# Substitutions in a nanobody against a DUF433 protein

The surface this nanobody covered on its target, a DUF433 domain-containing protein from Halobacteriales, was largely acidic. It combined a glutamate-glycine-serine-arginine loop with aspartates in and between nearby helices.

Target sequence: MSSVEVYGIVPGEESEIHDEPHIEGSRITVRYVYSQVEERGLRPESVADRYDLDLADVYAALTYYHRNPEVMGRVEKRRERLSEKAAEMTTLTPPHDRLRR

Starting nanobody: QWQLVESGGGLVQAGGSLRLSCTASGFTFRRYDMGWYRQTAGNEREWVAAITRTGRTTYADSVKGRFTISRDNAKNTVYLQMNSLKPEDTAVYYCAALLTGVDPRRLTPHYWGQGTPVTVSS

Folding the sequences together gives this model.
Amino acid sequence: MSSVEVYGIVPGEESEIHDEPHIEGSRITVRYVYSQVEERGLRPESVADRYDLDLADVYAALTYYHRNPEVMGRVEKRRERLSEKAAEMTTLTPPHDRLRR
Amino acid sequence: QWQLVESGGGLVQAGGSLRLSCTASGFTFRRYDMGWYRQTAGNEREWVAAITRTGRTTYADSVKGRFTISRDNAKNTVYLQMNSLKPEDTAVYYCAALLTGVDPRRLTPHYWGQGTPVTVSS
Repeated sequence: MSSVEVYGIVPGEESEIHDEPHIEGSRITVRYVYSQVEERGLRPESVADRYDLDLADVYAALTYYHRNPEVMGRVEKRRERLSEKAAEMTTLTPPHDRLRR
Repeated sequence: QWQLVESGGGLVQAGGSLRLSCTASGFTFRRYDMGWYRQTAGNEREWVAAITRTGRTTYADSVKGRFTISRDNAKNTVYLQMNSLKPEDTAVYYCAALLTGVDPRRLTPHYWGQGTPVTVSS
């Protein structure tokens, strides 16, 4: 199964940083950028400023998401399974802030 | 293979100035935040300054107003301009590459340099 490369995005299987496709030099994932822009409706410029990214990095992540639906479909399924397991098994501990504002 | 190579350390009198440089290779420099850290004998490394991939800077309280971090992406180089040096600034200074969004104070750089010693005499 092939993926479409996007400059500045590292596929998860090639990365020592994150299991999901992500912005190079960062743990900020393609899925996370998609969620902020397209699910929450934040402007790409606002996401870039909040996370100290170039605007081009944000658009690269969105491009990757839409150019790689099979890859991102697998990411979405894995996320859903982990969420279901956490709800079944444990007292949830809120994550510490992992990103600078 | 990635590298971070520090230079510019040495002996300087109190009140003097020194400029450290750190040249990167083997990774896409402009996509990493960069930081400077220092370590005195017998102590943990401490964060000194950081600069984000977009150029925003932060400093430890002990150096604020005296030290300036900057970067030149065309040269793959990060700098630390150290002014008004005090004997307390004597340390080995380490360059580090940081992941964007990681708090530099947590001592979790992605890559570390080998260090350049700075001695400030009274």

All structures were computed, and each change in binding was a prediction model's judgment of the interface rather than a measurement. Numbering runs sequentially along each chain, without an antibody scheme.

At the start, the binder's CDR1 met target E24, G25 and D57. In CDR2, binder R53 paired with target D57, and binder R56 with target D49 and D52. In CDR3, binder L99 rested against target I17, G25 and R27.

## T58->Y + R105->N

T58->Y + R105->N was predicted to be helpful and became the parent sequence. Neither original residue had a steady contact, whereas Y58 in CDR2 grazed target D52 and N105 in CDR3 grazed target R101. The pose shifted, bringing binder W47 against target R101 and giving binder T100 backbone hydrogen bonds with target S26 and R27. Those bonds may explain the gain, but neither substitution could be credited alone.

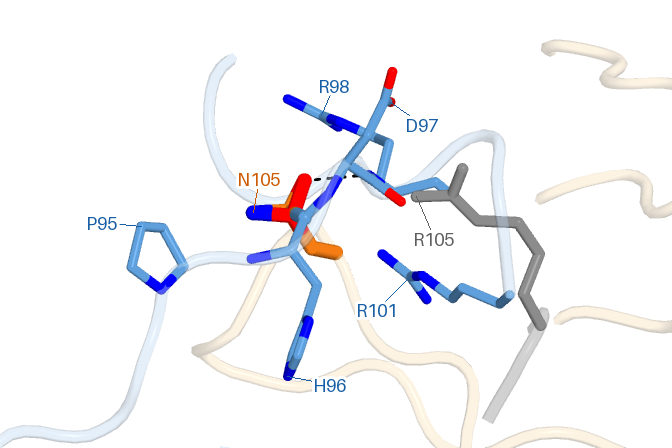
R105->N near target R98 and R101, with the old binder laid onto the new pose, the old side chain gray, the new one orange and target residues blue. In every panel, a dashed line is a polar contact in that particular model; a bond that most other predictions lack is treated as absent in the text.

## R31->K + D33->S

The CDR1 pair R31->K + D33->S was predicted to be helpful and was carried forward. Lysine kept arginine's salt bridge to target D57 and still lay against target E24, though without pairing with its charge. Binder position 33 had no lasting contact either way, while binder T100 gained a hydrogen bond to target S26. Removing a negative charge near an acidic surface might have contributed.

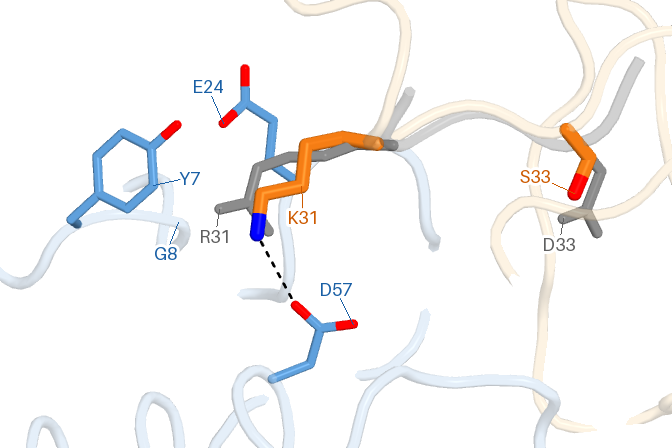
R31->K + D33->S with target Y7, G8, E24 and D57.

## V102->I

In CDR3, V102->I was predicted to be harmless, and the parent sequence stayed as it was. Both side chains leaned on target Y32, so the extra carbon apparently added little.

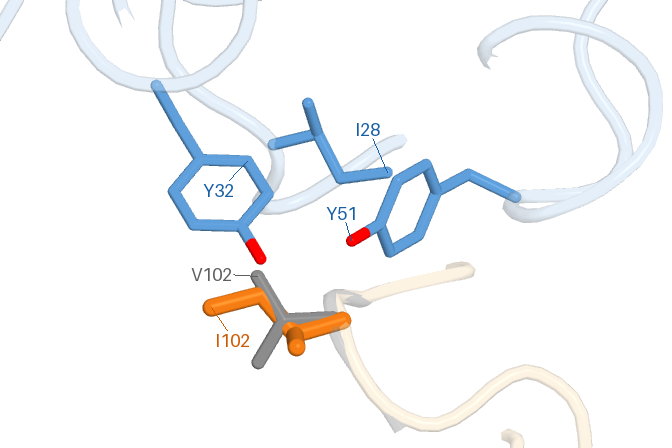
V102->I beside target I28, Y32 and Y51.

## T28->Y + Y32->N

T28->Y + Y32->N was predicted to be very harmful. In the parent sequence's CDR1, T28 hydrogen-bonded to target E24 and binder Y32 covered target G25. The variant could not be placed reliably, so its new contacts were unknown. Adding a ring at one position and removing one at the other may have spoiled the fit to this loop.

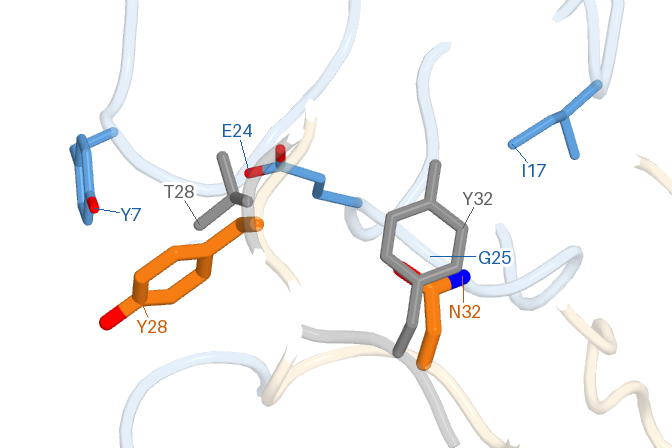
T28->Y + Y32->N with target Y7, I17, E24 and G25.

## T100->L + V102->W

Predicted to be harmful, T100->L + V102->W was dropped. Binder L100 kept the backbone bonds to target G25 and R27, but traded threonine's hydrogen bonds with target S26 for packing against target S26, I28 and L53. Binder W102 still met target Y32, and the pose moved. The combined bulk in CDR3 may have been hard to accommodate.

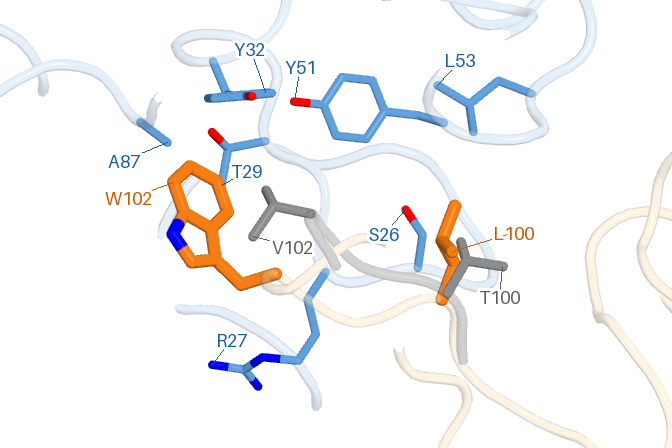
T100->L + V102->W near target S26, R27, Y32 and L53, with the old binder overlaid on the new pose.

## K31->R + T52->R

K31->R + T52->R came out as harmful in the prediction. Binder R31 recovered its salt bridge to target E24. In CDR2, R52 replaced threonine's hydrogen bond to target D52 with a salt bridge, but sat close to the positive target R101. Binder R53, T54 and R56 each lost a contact, so repulsion and a disturbed CDR2 plausibly outweighed the new charge pairs.

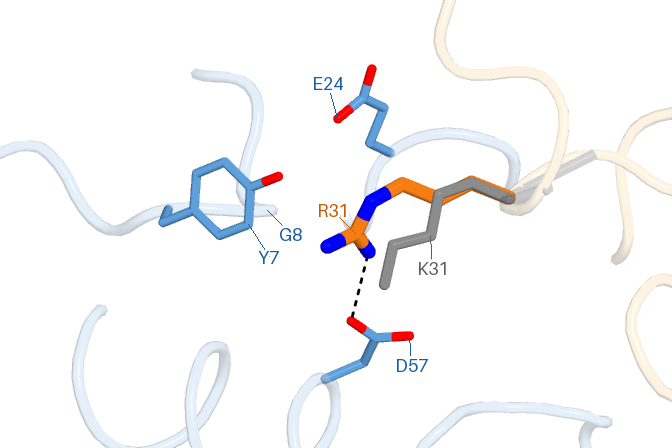
K31->R near target E24 and D57, with the old binder overlaid on the new pose.

## L99->H

On its own, L99->H was predicted to be very harmful. This CDR3 leucine had nestled against target I17 and G25, whereas histidine lay against target R27 instead. Neighbouring binder T100 also lost its backbone bond to target G25. A polar ring seemed a poor replacement for a hydrophobic side chain that helped seat the loop.

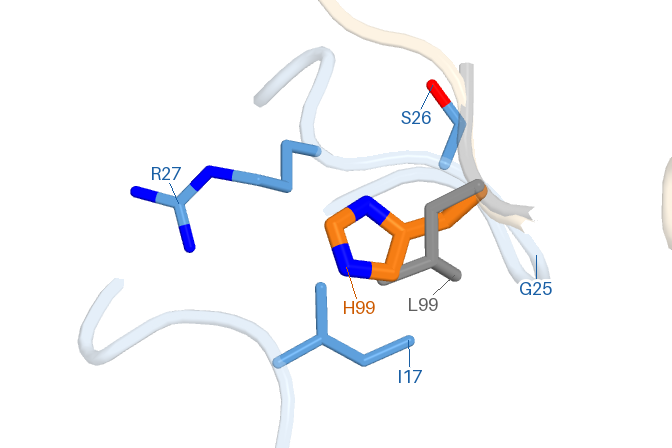
L99->H among target I17, G25, S26 and R27.

## L98->S + V102->K

L98->S + V102->K was predicted to be harmless but was not adopted. Binder position 98 only skimmed target G25 with either residue, and binder K102 kept valine's contact with target Y32, presumably through its hydrocarbon stem. Binder H110 lost its packing with target E16 and I17, and binder Y111 its bond to target E16, at no evident net cost.

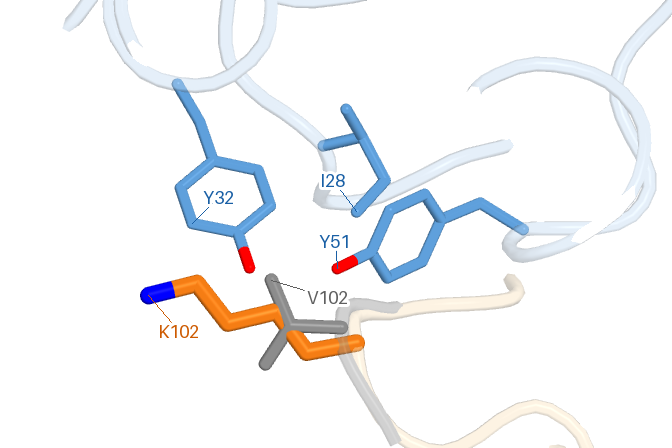
V102->K beside target I28, Y32 and Y51.

## R56->T + H110->F

The prediction for R56->T + H110->F was strongly harmful. Threonine in CDR2 gave up arginine's salt bridges to target D49 and D52 and its bond to the D49 backbone. In CDR3, F110 retained histidine's contact with target I17 but not E16. Since the previous variant tolerated losing the binder H110 contacts, removing the arginine was the likelier cause, though it was not tested alone.

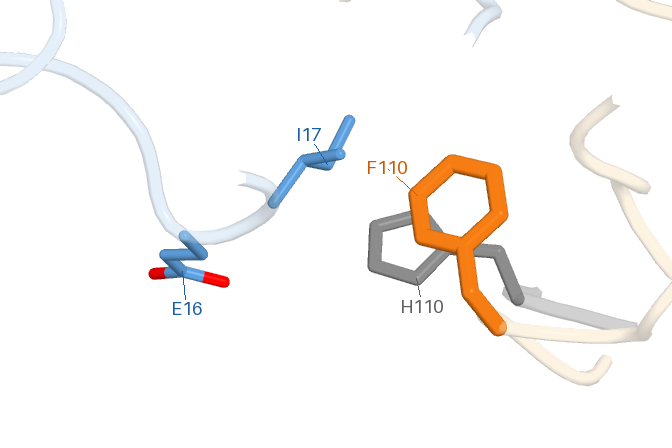
H110->F next to target E16 and I17.

## T28->N + Y32->N

T28->N + Y32->N was predicted to be harmful. Binder N28 kept a hydrogen bond to target E24 and added one to target Y7, but binder N32 hardly reached target G25, which the tyrosine had covered. Losing that ring may have hurt both variants that carried Y32->N. In that background, asparagine at binder position 28 was better tolerated than tyrosine.

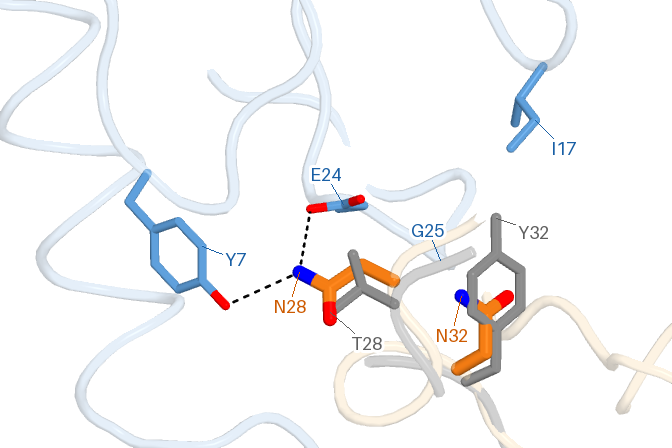
T28->N + Y32->N with target Y7, I17, E24 and G25.

## T108->E

T108->E was predicted to be helpful and joined the parent sequence. Threonine at this CDR3 position had no stable partner, while glutamate lay along target R27 and formed a salt bridge, the likely source of the gain. Binder L99 and T100 also settled against target S26. The hydrogen bonds from T100 to that serine disappeared, suggesting they were dispensable.

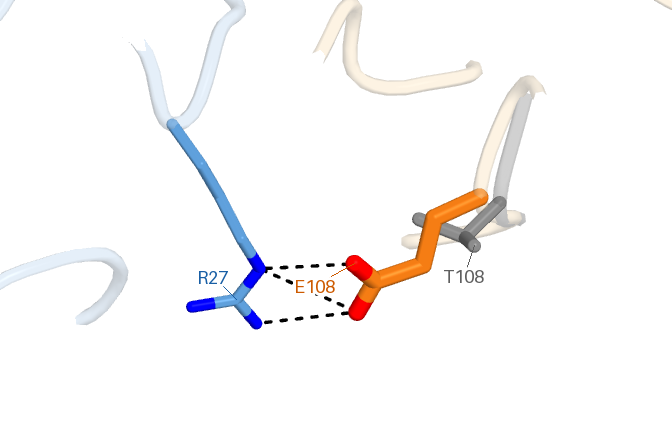
T108->E beside target R27.

## R106->E + L107->P

Together, R106->E + L107->P were predicted to be harmful. The original CDR3 residues brushed the target's tail at L99, R100 and R101, and neither replacement held a contact. Binder T52 and T54 also lost their hydrogen bonds to target D52. The charge reversal or proline's rigidity could have reshaped CDR3, with effects reaching CDR2.

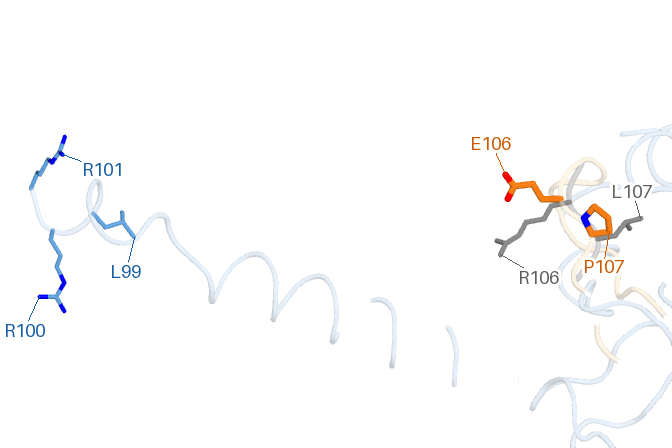
R106->E + L107->P near target L99, R100 and R101.

## L107->Q

The single substitution L107->Q was predicted to be harmful. Glutamine lost leucine's faint contact with target R100 and R101, and binder packing on target S26 and I17 thinned. The leucine may have supported the shape of CDR3 more than its light contacts suggested.

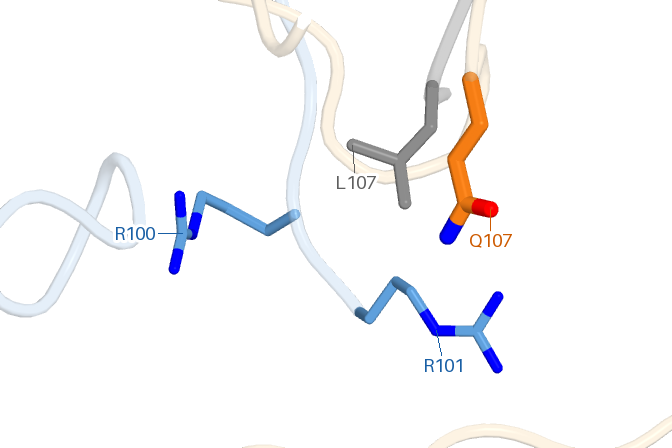
L107->Q near target R100 and R101.

## Y58->T + E108->T

Restoring two starting residues with Y58->T + E108->T was predicted to be harmful. Binder T108 merely grazed target R27, without glutamate's salt bridge, consistent with the earlier gain from that pairing. Binder position 58 had no steady contact as either residue, so its share remained unclear.

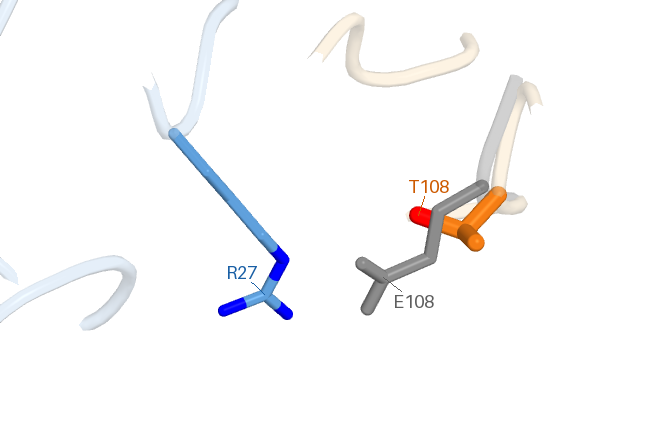
E108->T beside target R27.

## L99->A + R106->E

L99->A + R106->E was predicted to be very harmful. Binder L99 had spanned target I17, G25, S26 and R27, but alanine reached only I17. Binder E106 lost arginine's slight contact with the target's tail. Together with the histidine result, this pointed to lost leucine packing, although R106->E may have contributed.

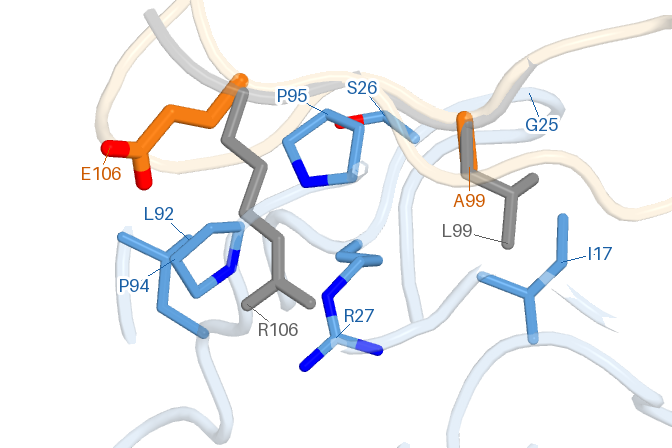
L99->A + R106->E with target I17, G25, S26, R27 and P95, the old binder overlaid on the new pose.

## A50->R + N105->V

A strongly harmful effect was predicted for A50->R + N105->V. Binder A50 had made no steady contact, and arginine there only just reached target D52, while binder T52 and T54 lost their hydrogen bonds to that aspartate. In CDR3, valine lost asparagine's packing against target R98. Crowding in CDR2 was a plausible cause, but the two effects could not be separated.

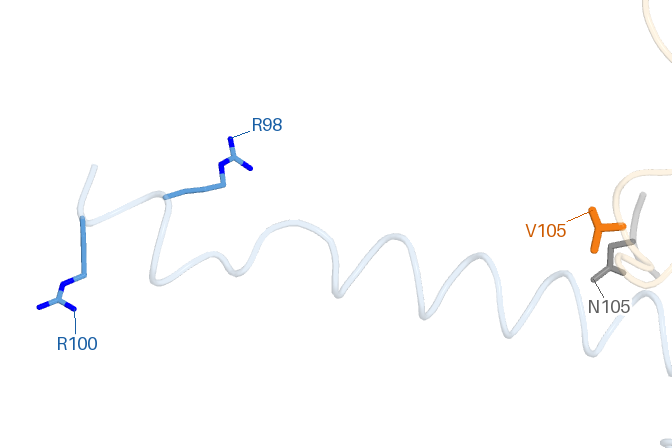
N105->V near target R98 and R100.

## The final design and what the target favored

The best design carried R31->K + D33->S + T58->Y + R105->N + T108->E. Its predicted binding was far better than that of the start, and its interface was modelled with confidence.

Final sequence: QWQLVESGGGLVQAGGSLRLSCTASGFTFRKYSMGWYRQTAGNEREWVAAITRTGRTYYADSVKGRFTISRDNAKNTVYLQMNSLKPEDTAVYYCAALLTGVDPNRLEPHYWGQGTPVTVSS

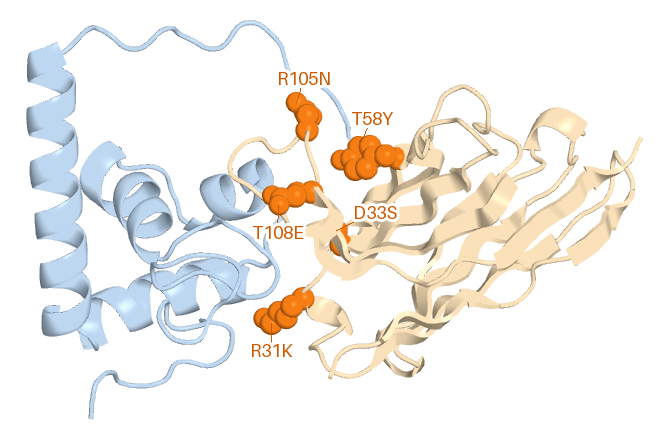
The whole final complex, with the target pale blue, the binder pale orange and side chains that differ from the start as orange spheres.

The predictions favored a CDR3 fitted closely to the target's G25–R27 loop: hydrophobic leucine at binder 99, compact threonine at 100 making backbone bonds, and glutamate at 108 pairing with target R27. Against the acidic patch, the favored designs kept basic binder K31, R53 and R56, small hydrogen-bonding threonines at 28, 52 and 54, and an aromatic ring at 32 over target G25. Binder position 102 was more permissive, accepting isoleucine or, alongside L98->S, lysine.

The predictions argued against replacing binder L99 or L107 and, on the evidence of paired substitutions only, against removing binder R56 or Y32 or putting a bulky ring at 28. Variants with arginine at binder 50 or 52 also fared worse, so extra positive charge was no guarantee of better predicted binding, even on this acidic surface.